User: What surface does this nanobody cover on its target, a CarD family transcriptional regulator from Eubacteriales?

Target: MFQAGDVIVCGTHGVCRVECVGPLDGGGISRSGVEKGRIYYTLVPVYEKESVVFTPVDNQKIVIRPVLSREKALDLIDGMPTAEMLTITDEKRRETEYREALYACQAEALVKVLKTIYARRRTRLARGKKATDADSRYMKLAEDCLYGELAVSLGLERDQVRGFIRDRIGTAE

Starting nanobody: EVQLVESGGGVVQPGGSLRLSCVASRIISRLLLVAWYRQTPGNQRDWLATILPVGLKWYADSVKGRFTVSRDNAKNTVYLQMNSLRPEDTALYYCRDGLDGYWGQGTLVTVSS

Predicted structure:
């Protein structure tokens, strides 16, 4: 169970700070999906400070986990050249497969999404086609989550993460 | 493994100031995410401030405007500057490594006339 002051990963919200842990304000009067007597995390996305997320501490529908340690972040990066891509056999399910991998909210799953999209983008651009809107949207979501987490784990600004990865493993992603 | 050492505690009068330091006790550690807490006897540790890598930071309402967290990367040190101290700030102060969850041993701050 996390405590106030912790920095964690919360689903597709990415890296969040825990502002407090406890019941939300009072009675059943101010109900917005809030269950009386239940203990909630109050989370603030680190990179989107105007947002607040309330989620029960026992919510089983959203992944809440620690930010990767520096060692685990470096291991993830070192594994990127050989990481598997998503297997997309039905184009009608492509966005669903991306979304499911994002909702798994594991760093390895985010790597799979990004490798899949980067490879497809390169192939399409080489053939004179532009990136699809879906690939662009999911690339941004996965990059925001993964690079935001890696920035914390490695002690970098978010915009330094791509360069760090490139320098560590060469030009491959 | 990373271990943390707090220092800078002492006795001050109300309205005084102190600066606490948090350093890693092992060479391989780079202080990345550090949070400050305090504890009075018989109570839970209260969160005070957190500093992220590259200087992002935030504070508990109880200390906003009086306490400032900062870091000196060249010295691998995180500081807690405590101004306008009050008797209720008397506590054992801890730093914590937010990535691996290590605690320091604490440094005592006493605010009394």
């Amino acid at each position: 169970m996390f405590q106030a002051g912790d920095v964690i990963v919360c689903g597709t919200h990415g890296v969040c700070r825990v502002e407090c842990v406890g019941p939300l304000d009072g009675g059943g009067i101010s109900r917005s999906g809030v269950e009386k007597g239940r203990i909630y995390y109050t989370l603030v996305p680190v990179y989107e400070k105007e947002s607040v997320v309330f989620t029960p501490v026992d919510n089983q529908k959203i992944v809440i986990r620690p930010v990767l340690s520096r060692e685990k972040a470096l291991d993830l990066i070192d594994g990127m050249p050989t990481a598997e891509m998503l297997t997309i056999t039905d184009e009608k399910r492509r966005e669903t497969e991306y979304r499911e991998a994002l909702y798994a909210c594991q760093a390895e799953a985010l790597v799979k999404v990004l490798k899949t999209i980067y490879a497809r983008r390169r192939t399409r651009l080489a053939r004179g086609k532009k990136a699809t809107d879906a690939d662009s949207r999911y690339m941004k979501l996965a990059e925001d989550c993964l690079y935001g987490e890696l920035a914390v784990s490695l002690g970098l600004e978010r915009d330094q993460v791509r360069g760090f990865i490139r320098d560590r493993i060469g030009t491959a992603e | 493994e990373v271990q943390l050492v707090e220092s800078g505690g002492g006795v001050v009068q109300p309205g005084g100031s102190l600066r606490l330091s948090c350093v890693a006790s092992r060479i391989i550690s780079r202080l990345l995410l550090v949070a400050w807490y305090r504890q009075t006897p018989g109570n839970q540790r209260d969160w005070l401030a957190t500093i992220l890598p590259v200087g992002l930071k935030w504070y508990a309402d109880s200390v906003k405007g009086r306490f400032t967290v900062s870091r000196d990367n060249a010295k691998n040190t995180v500081y807690l500057q405590m101004n306008s101290l009050r008797p209720e700030d008397t506590a054992l102060y801890y730093c914590r490594d937010g990535l691996d969850g290590y605690w320091g041993q604490g440094t005592l701050v006493t605010v009394s006339s």

Expert: It covers the target's Q3 to V7, nearby R17, the stretch from V67 to R70, and a loop at G155 to E157. Numbering is sequential along each chain, including the nanobody. All structures and binding effects here come from computation, not measurement.

User: With the starting nanobody as the template, what does L33V+T50K do?

Expert: Predicted binding is much weaker, with no reliable pose. In the template, L33 in CDR1 rests against target V7, and T50 in CDR2 hydrogen-bonds to the backbone of target G5. Valine may fall short, or lysine may crowd that backbone.

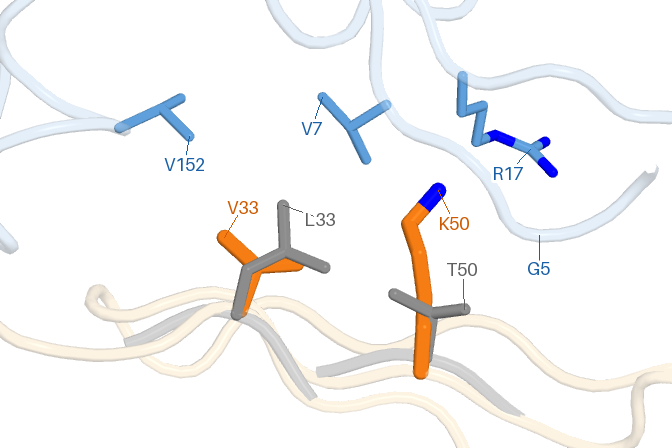
L33V+T50K overlaid on the template's pose near target G5 and V7, with old side chains gray, new ones orange and target residues blue. The close-ups each come from a single predicted structure, whose polar contacts are dashed; the description keeps to bonds found in a majority of the models.

User: And P53F+V54R in CDR2?

Expert: Computed binding goes down sharply, and the pose is uncertain. The template's P53 lies against target G155, and its V54 against target L156 and E157. Both replacements add bulk, and this mutant cannot separate their effects.

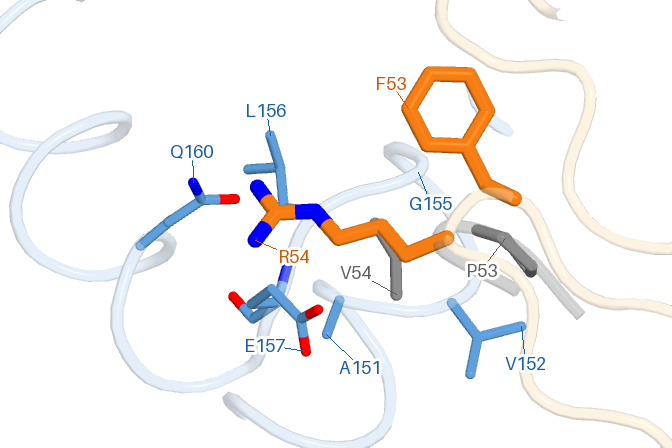
P53F+V54R overlaid on the template's pose beside target G155, L156 and E157.

User: What about R96T in CDR3?

Expert: Predicted affinity decreases greatly. Binder R96 forms a salt bridge with target D6, which short, neutral threonine cannot replace. That loss probably explains why no dependable pose emerges.

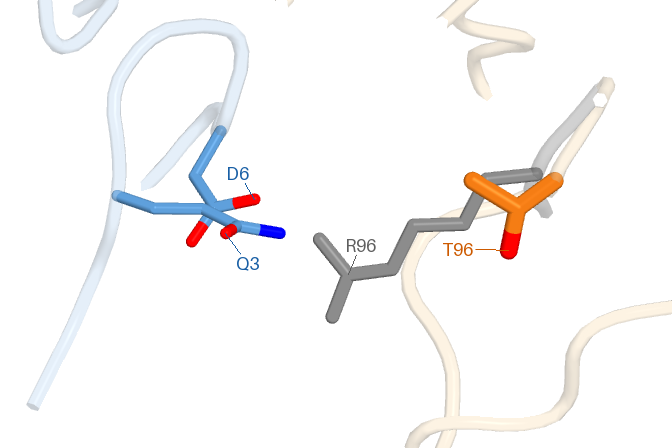
R96T overlaid on the template's pose near target Q3 and D6.

User: How does L32F fare?

Expert: It ranks far worse. Binder L32, in CDR1, leans on target R70. A rigid ring may be too large there, though the mutant's placement is too uncertain to confirm a clash.

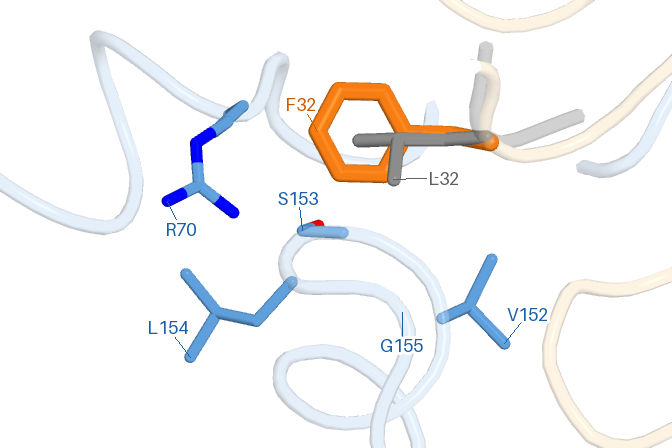
L32F near target R70 and V152 to G155.

User: What happens with L33M?

Expert: Predicted binding is weaker, without a trustworthy pose. Methionine is also hydrophobic, but longer and more flexible, so leucine's shape may fit target V7 better.

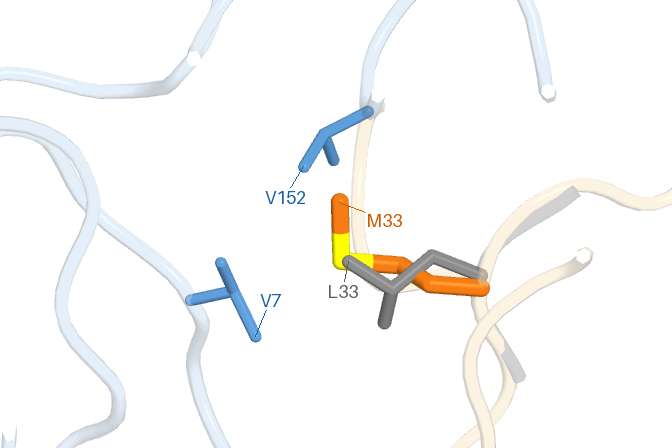
L33M near target V7 and V152.

User: And W58L+L99M?

Expert: This mutant ranks far worse and cannot be placed confidently. Binder W58, in CDR2, covers target V7 and R17, while L99, in CDR3, touches target V67. Losing the broad ring could be costly, but either mutation may be responsible.

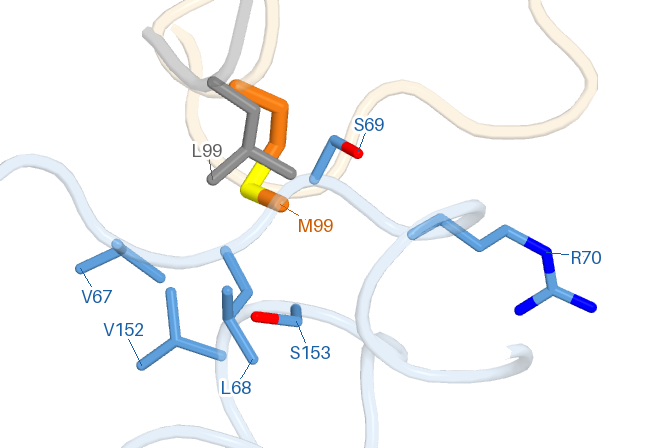
L99M overlaid on the template's pose near target V67 to R70.

User: What does V54E do?

Expert: Computed binding drops steeply, leaving the pose in doubt. Glutamate puts a negative charge where valine touches target L156 and E157, so repulsion from E157 is a plausible cause.

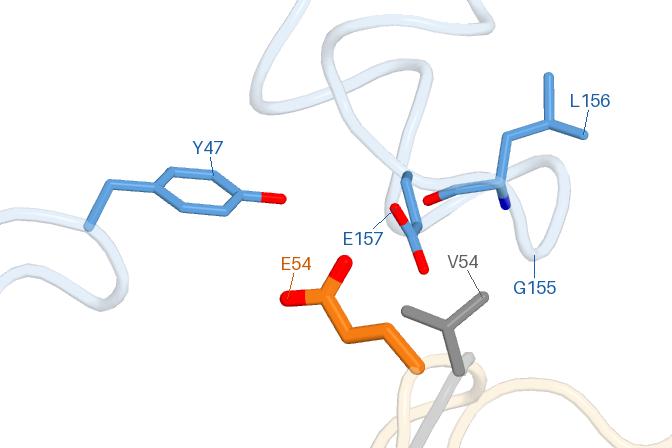
V54E beside target G155, L156 and E157.

User: And V54P?

Expert: Predicted affinity is about the same, so the template stays. Proline keeps the contact with target E157 but loses the one with L156. Being compact and nonpolar, like valine, may be enough.

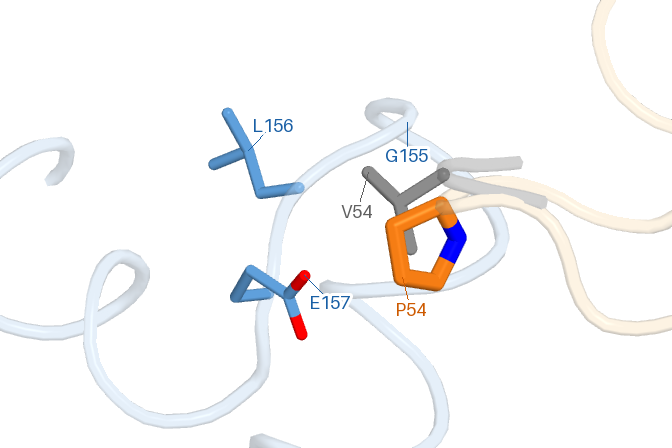
V54P beside target G155, L156 and E157.

User: How about V54H+W58Y?

Expert: Predicted binding is far weaker, with no convincing pose. Histidine brings a larger, polar group to target L156 and E157, and tyrosine offers target V7 and R17 a smaller ring. Either could matter.

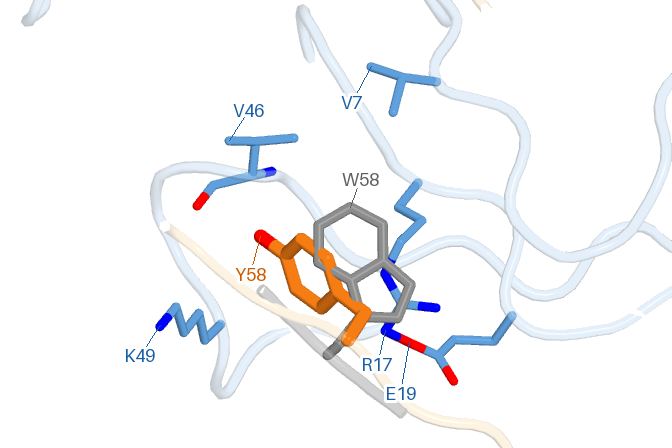
W58Y near target V7, R17 and V46.

User: What comes of W58F+R96I?

Expert: Computed binding goes down heavily, and the pose is unresolved. Isoleucine cannot form the salt bridge with target D6. As R96T suggests, that alone could suffice, so phenylalanine's effect at binder position 58 is unknown.

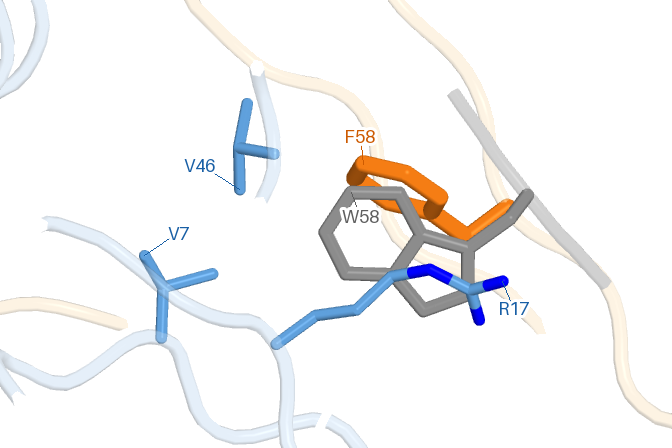
W58F overlaid on the template's pose near target V7, R17 and V46.

User: And L99H?

Expert: It ranks worse. Histidine leaves target V67, hydrogen-bonds to the backbone of target L68 and touches S69. The binder's framework Y37 also loses its packing against target Q3. The new hydrogen bond apparently does not repay those losses.

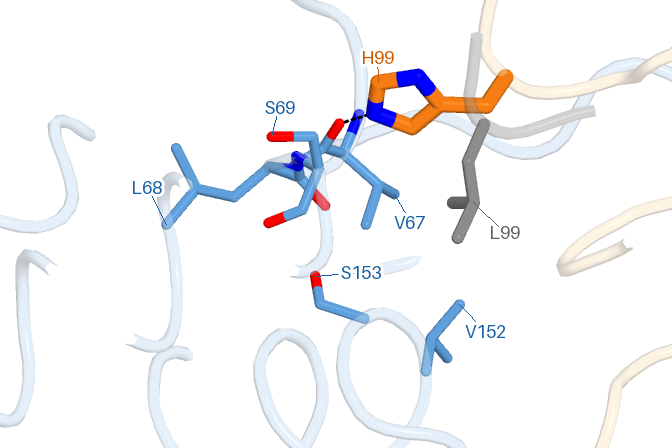
L99H near target V67, L68 and S69.

User: What does S29F+R30M do in CDR1?

Expert: Predicted affinity increases, and this mutant becomes the template. Binder R30 sits near the equally positive target R70, whereas neutral methionine packs against it. Position 29 makes no steady target contact before or after. Relief of repulsion is the likely reason, although neither mutation is tested alone.

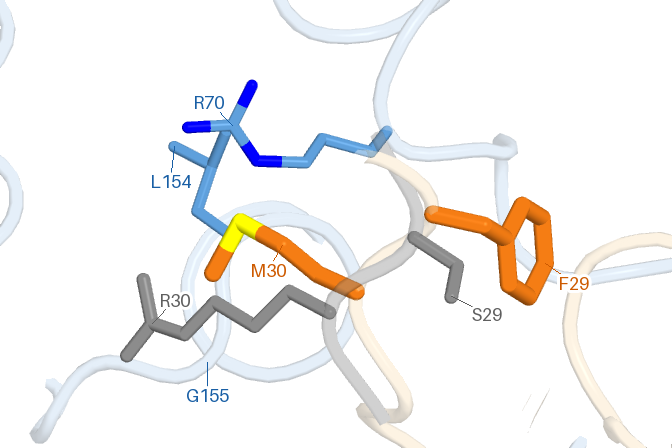
S29F+R30M near target R70, L154 and G155.

User: On that template, what about M30G+W58D?

Expert: Predicted binding is much weaker, and no pose is reliable. Glycine removes the side chain touching target R70, while aspartate replaces a ring that now rests on target R17 and V46. Any attraction to R17 seems insufficient to offset the combined loss of packing.

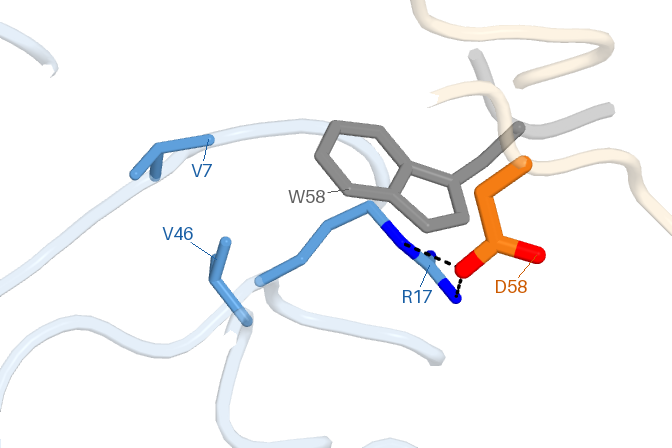
W58D near target V7, R17 and V46.

User: How does R96K compare?

Expert: Computed binding goes up, and the template takes on K96. Lysine keeps the salt bridge with target D6, supporting a need for positive charge here. The contacts do not explain its edge over arginine.

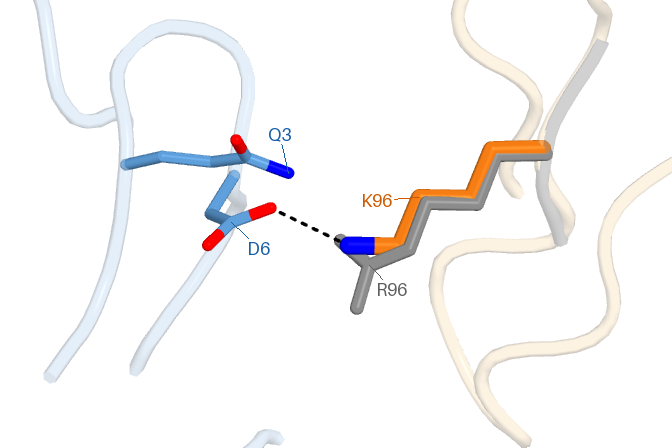
R96K near target Q3 and D6.

User: And P53F by itself?

Expert: It ranks far better and joins the template. Phenylalanine lies against target G155 as proline does, and a flat ring may cover glycine's exposed backbone more fully. The gain comes despite the binder's framework D61 now approaching the like-charged target E19. This points to V54R as the problem in P53F+V54R, though the templates differ.

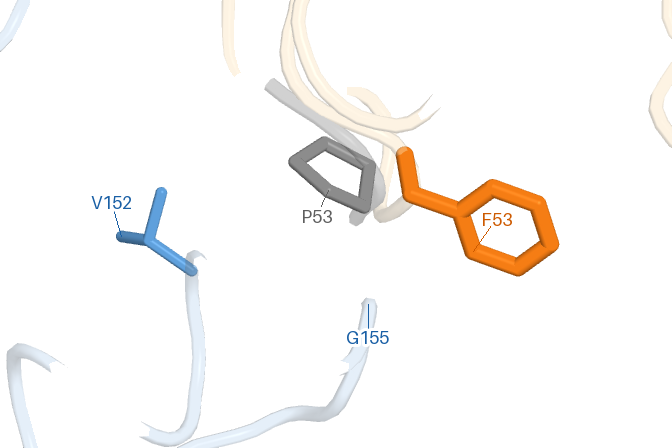
P53F near target V152 and G155.

User: What about L32V?

Expert: Predicted affinity is essentially unchanged, and the template keeps leucine. Valine only grazes target R70, V152, S153 and G155. Meanwhile binder L99 gains contact with target S69, and binder D61 no longer sits close to target E19, which may offset the looser fit.

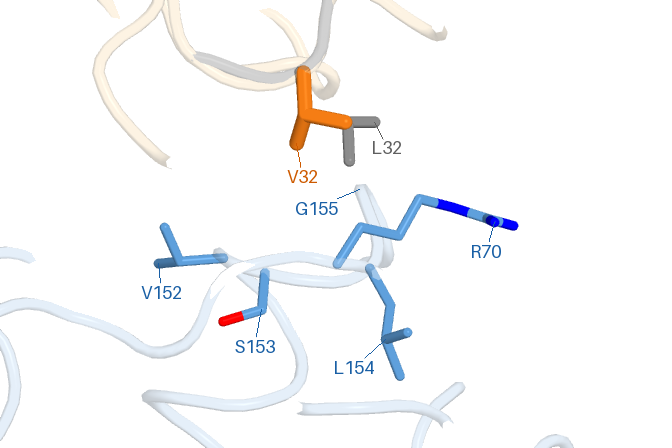
L32V near target R70 and V152 to G155.

User: And F53Y?

Expert: It ranks about the same, so F53 stays. Tyrosine also lies against target G155, suggesting that the ring matters and the hydroxyl adds little.

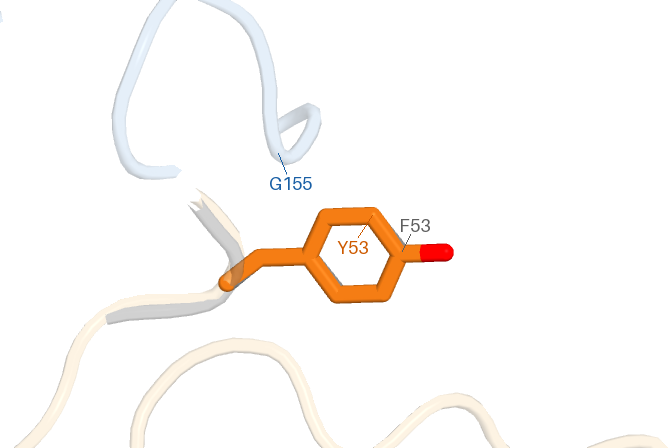
F53Y beside target G155.

User: Which design ranks best overall?

Expert: The nanobody carrying S29F+R30M+P53F+R96K, which has a confidently modelled interface and far stronger predicted binding than the start.

Final nanobody: EVQLVESGGGVVQPGGSLRLSCVASRIIFMLLLVAWYRQTPGNQRDWLATILFVGLKWYADSVKGRFTVSRDNAKNTVYLQMNSLRPEDTALYYCKDGLDGYWGQGTLVTVSS

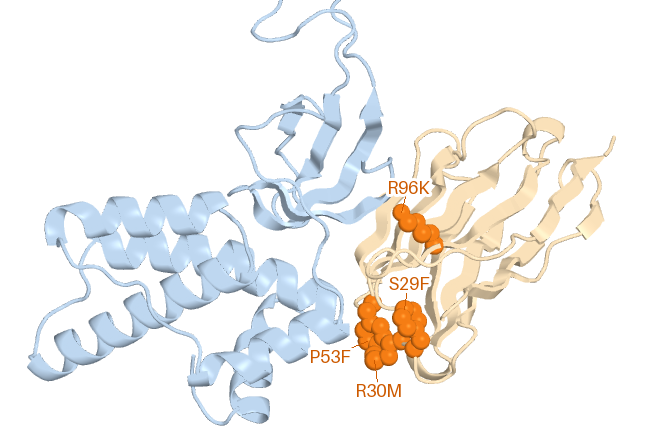
The whole final complex, with the target pale blue, the binder pale orange and side chains that differ from the start as orange spheres.

User: What does this target want from a binder?

Expert: The predictions favor a positive side chain at binder position 96, preferably lysine, facing target D6, and an aromatic ring at 53 over target G155. Near target R70, they favor neutral methionine at 30, tested only together with F29, and leucine or valine at 32. Position 54 suits compact, nonpolar valine or proline beside target E157.

Leucine is favored at binder position 33, against target V7, and at 99, against target V67 and S153. The binder's T50 and W58 look worth keeping, though they change only in double mutants. Its Y37 and W47 against target Q3 to G5, and L52 against target V152, complete the interface but are never varied.

The predictions argue against losing the charge at binder position 96, and against phenylalanine at 32, methionine at 33, histidine at 99, and charged or bulky side chains at 54.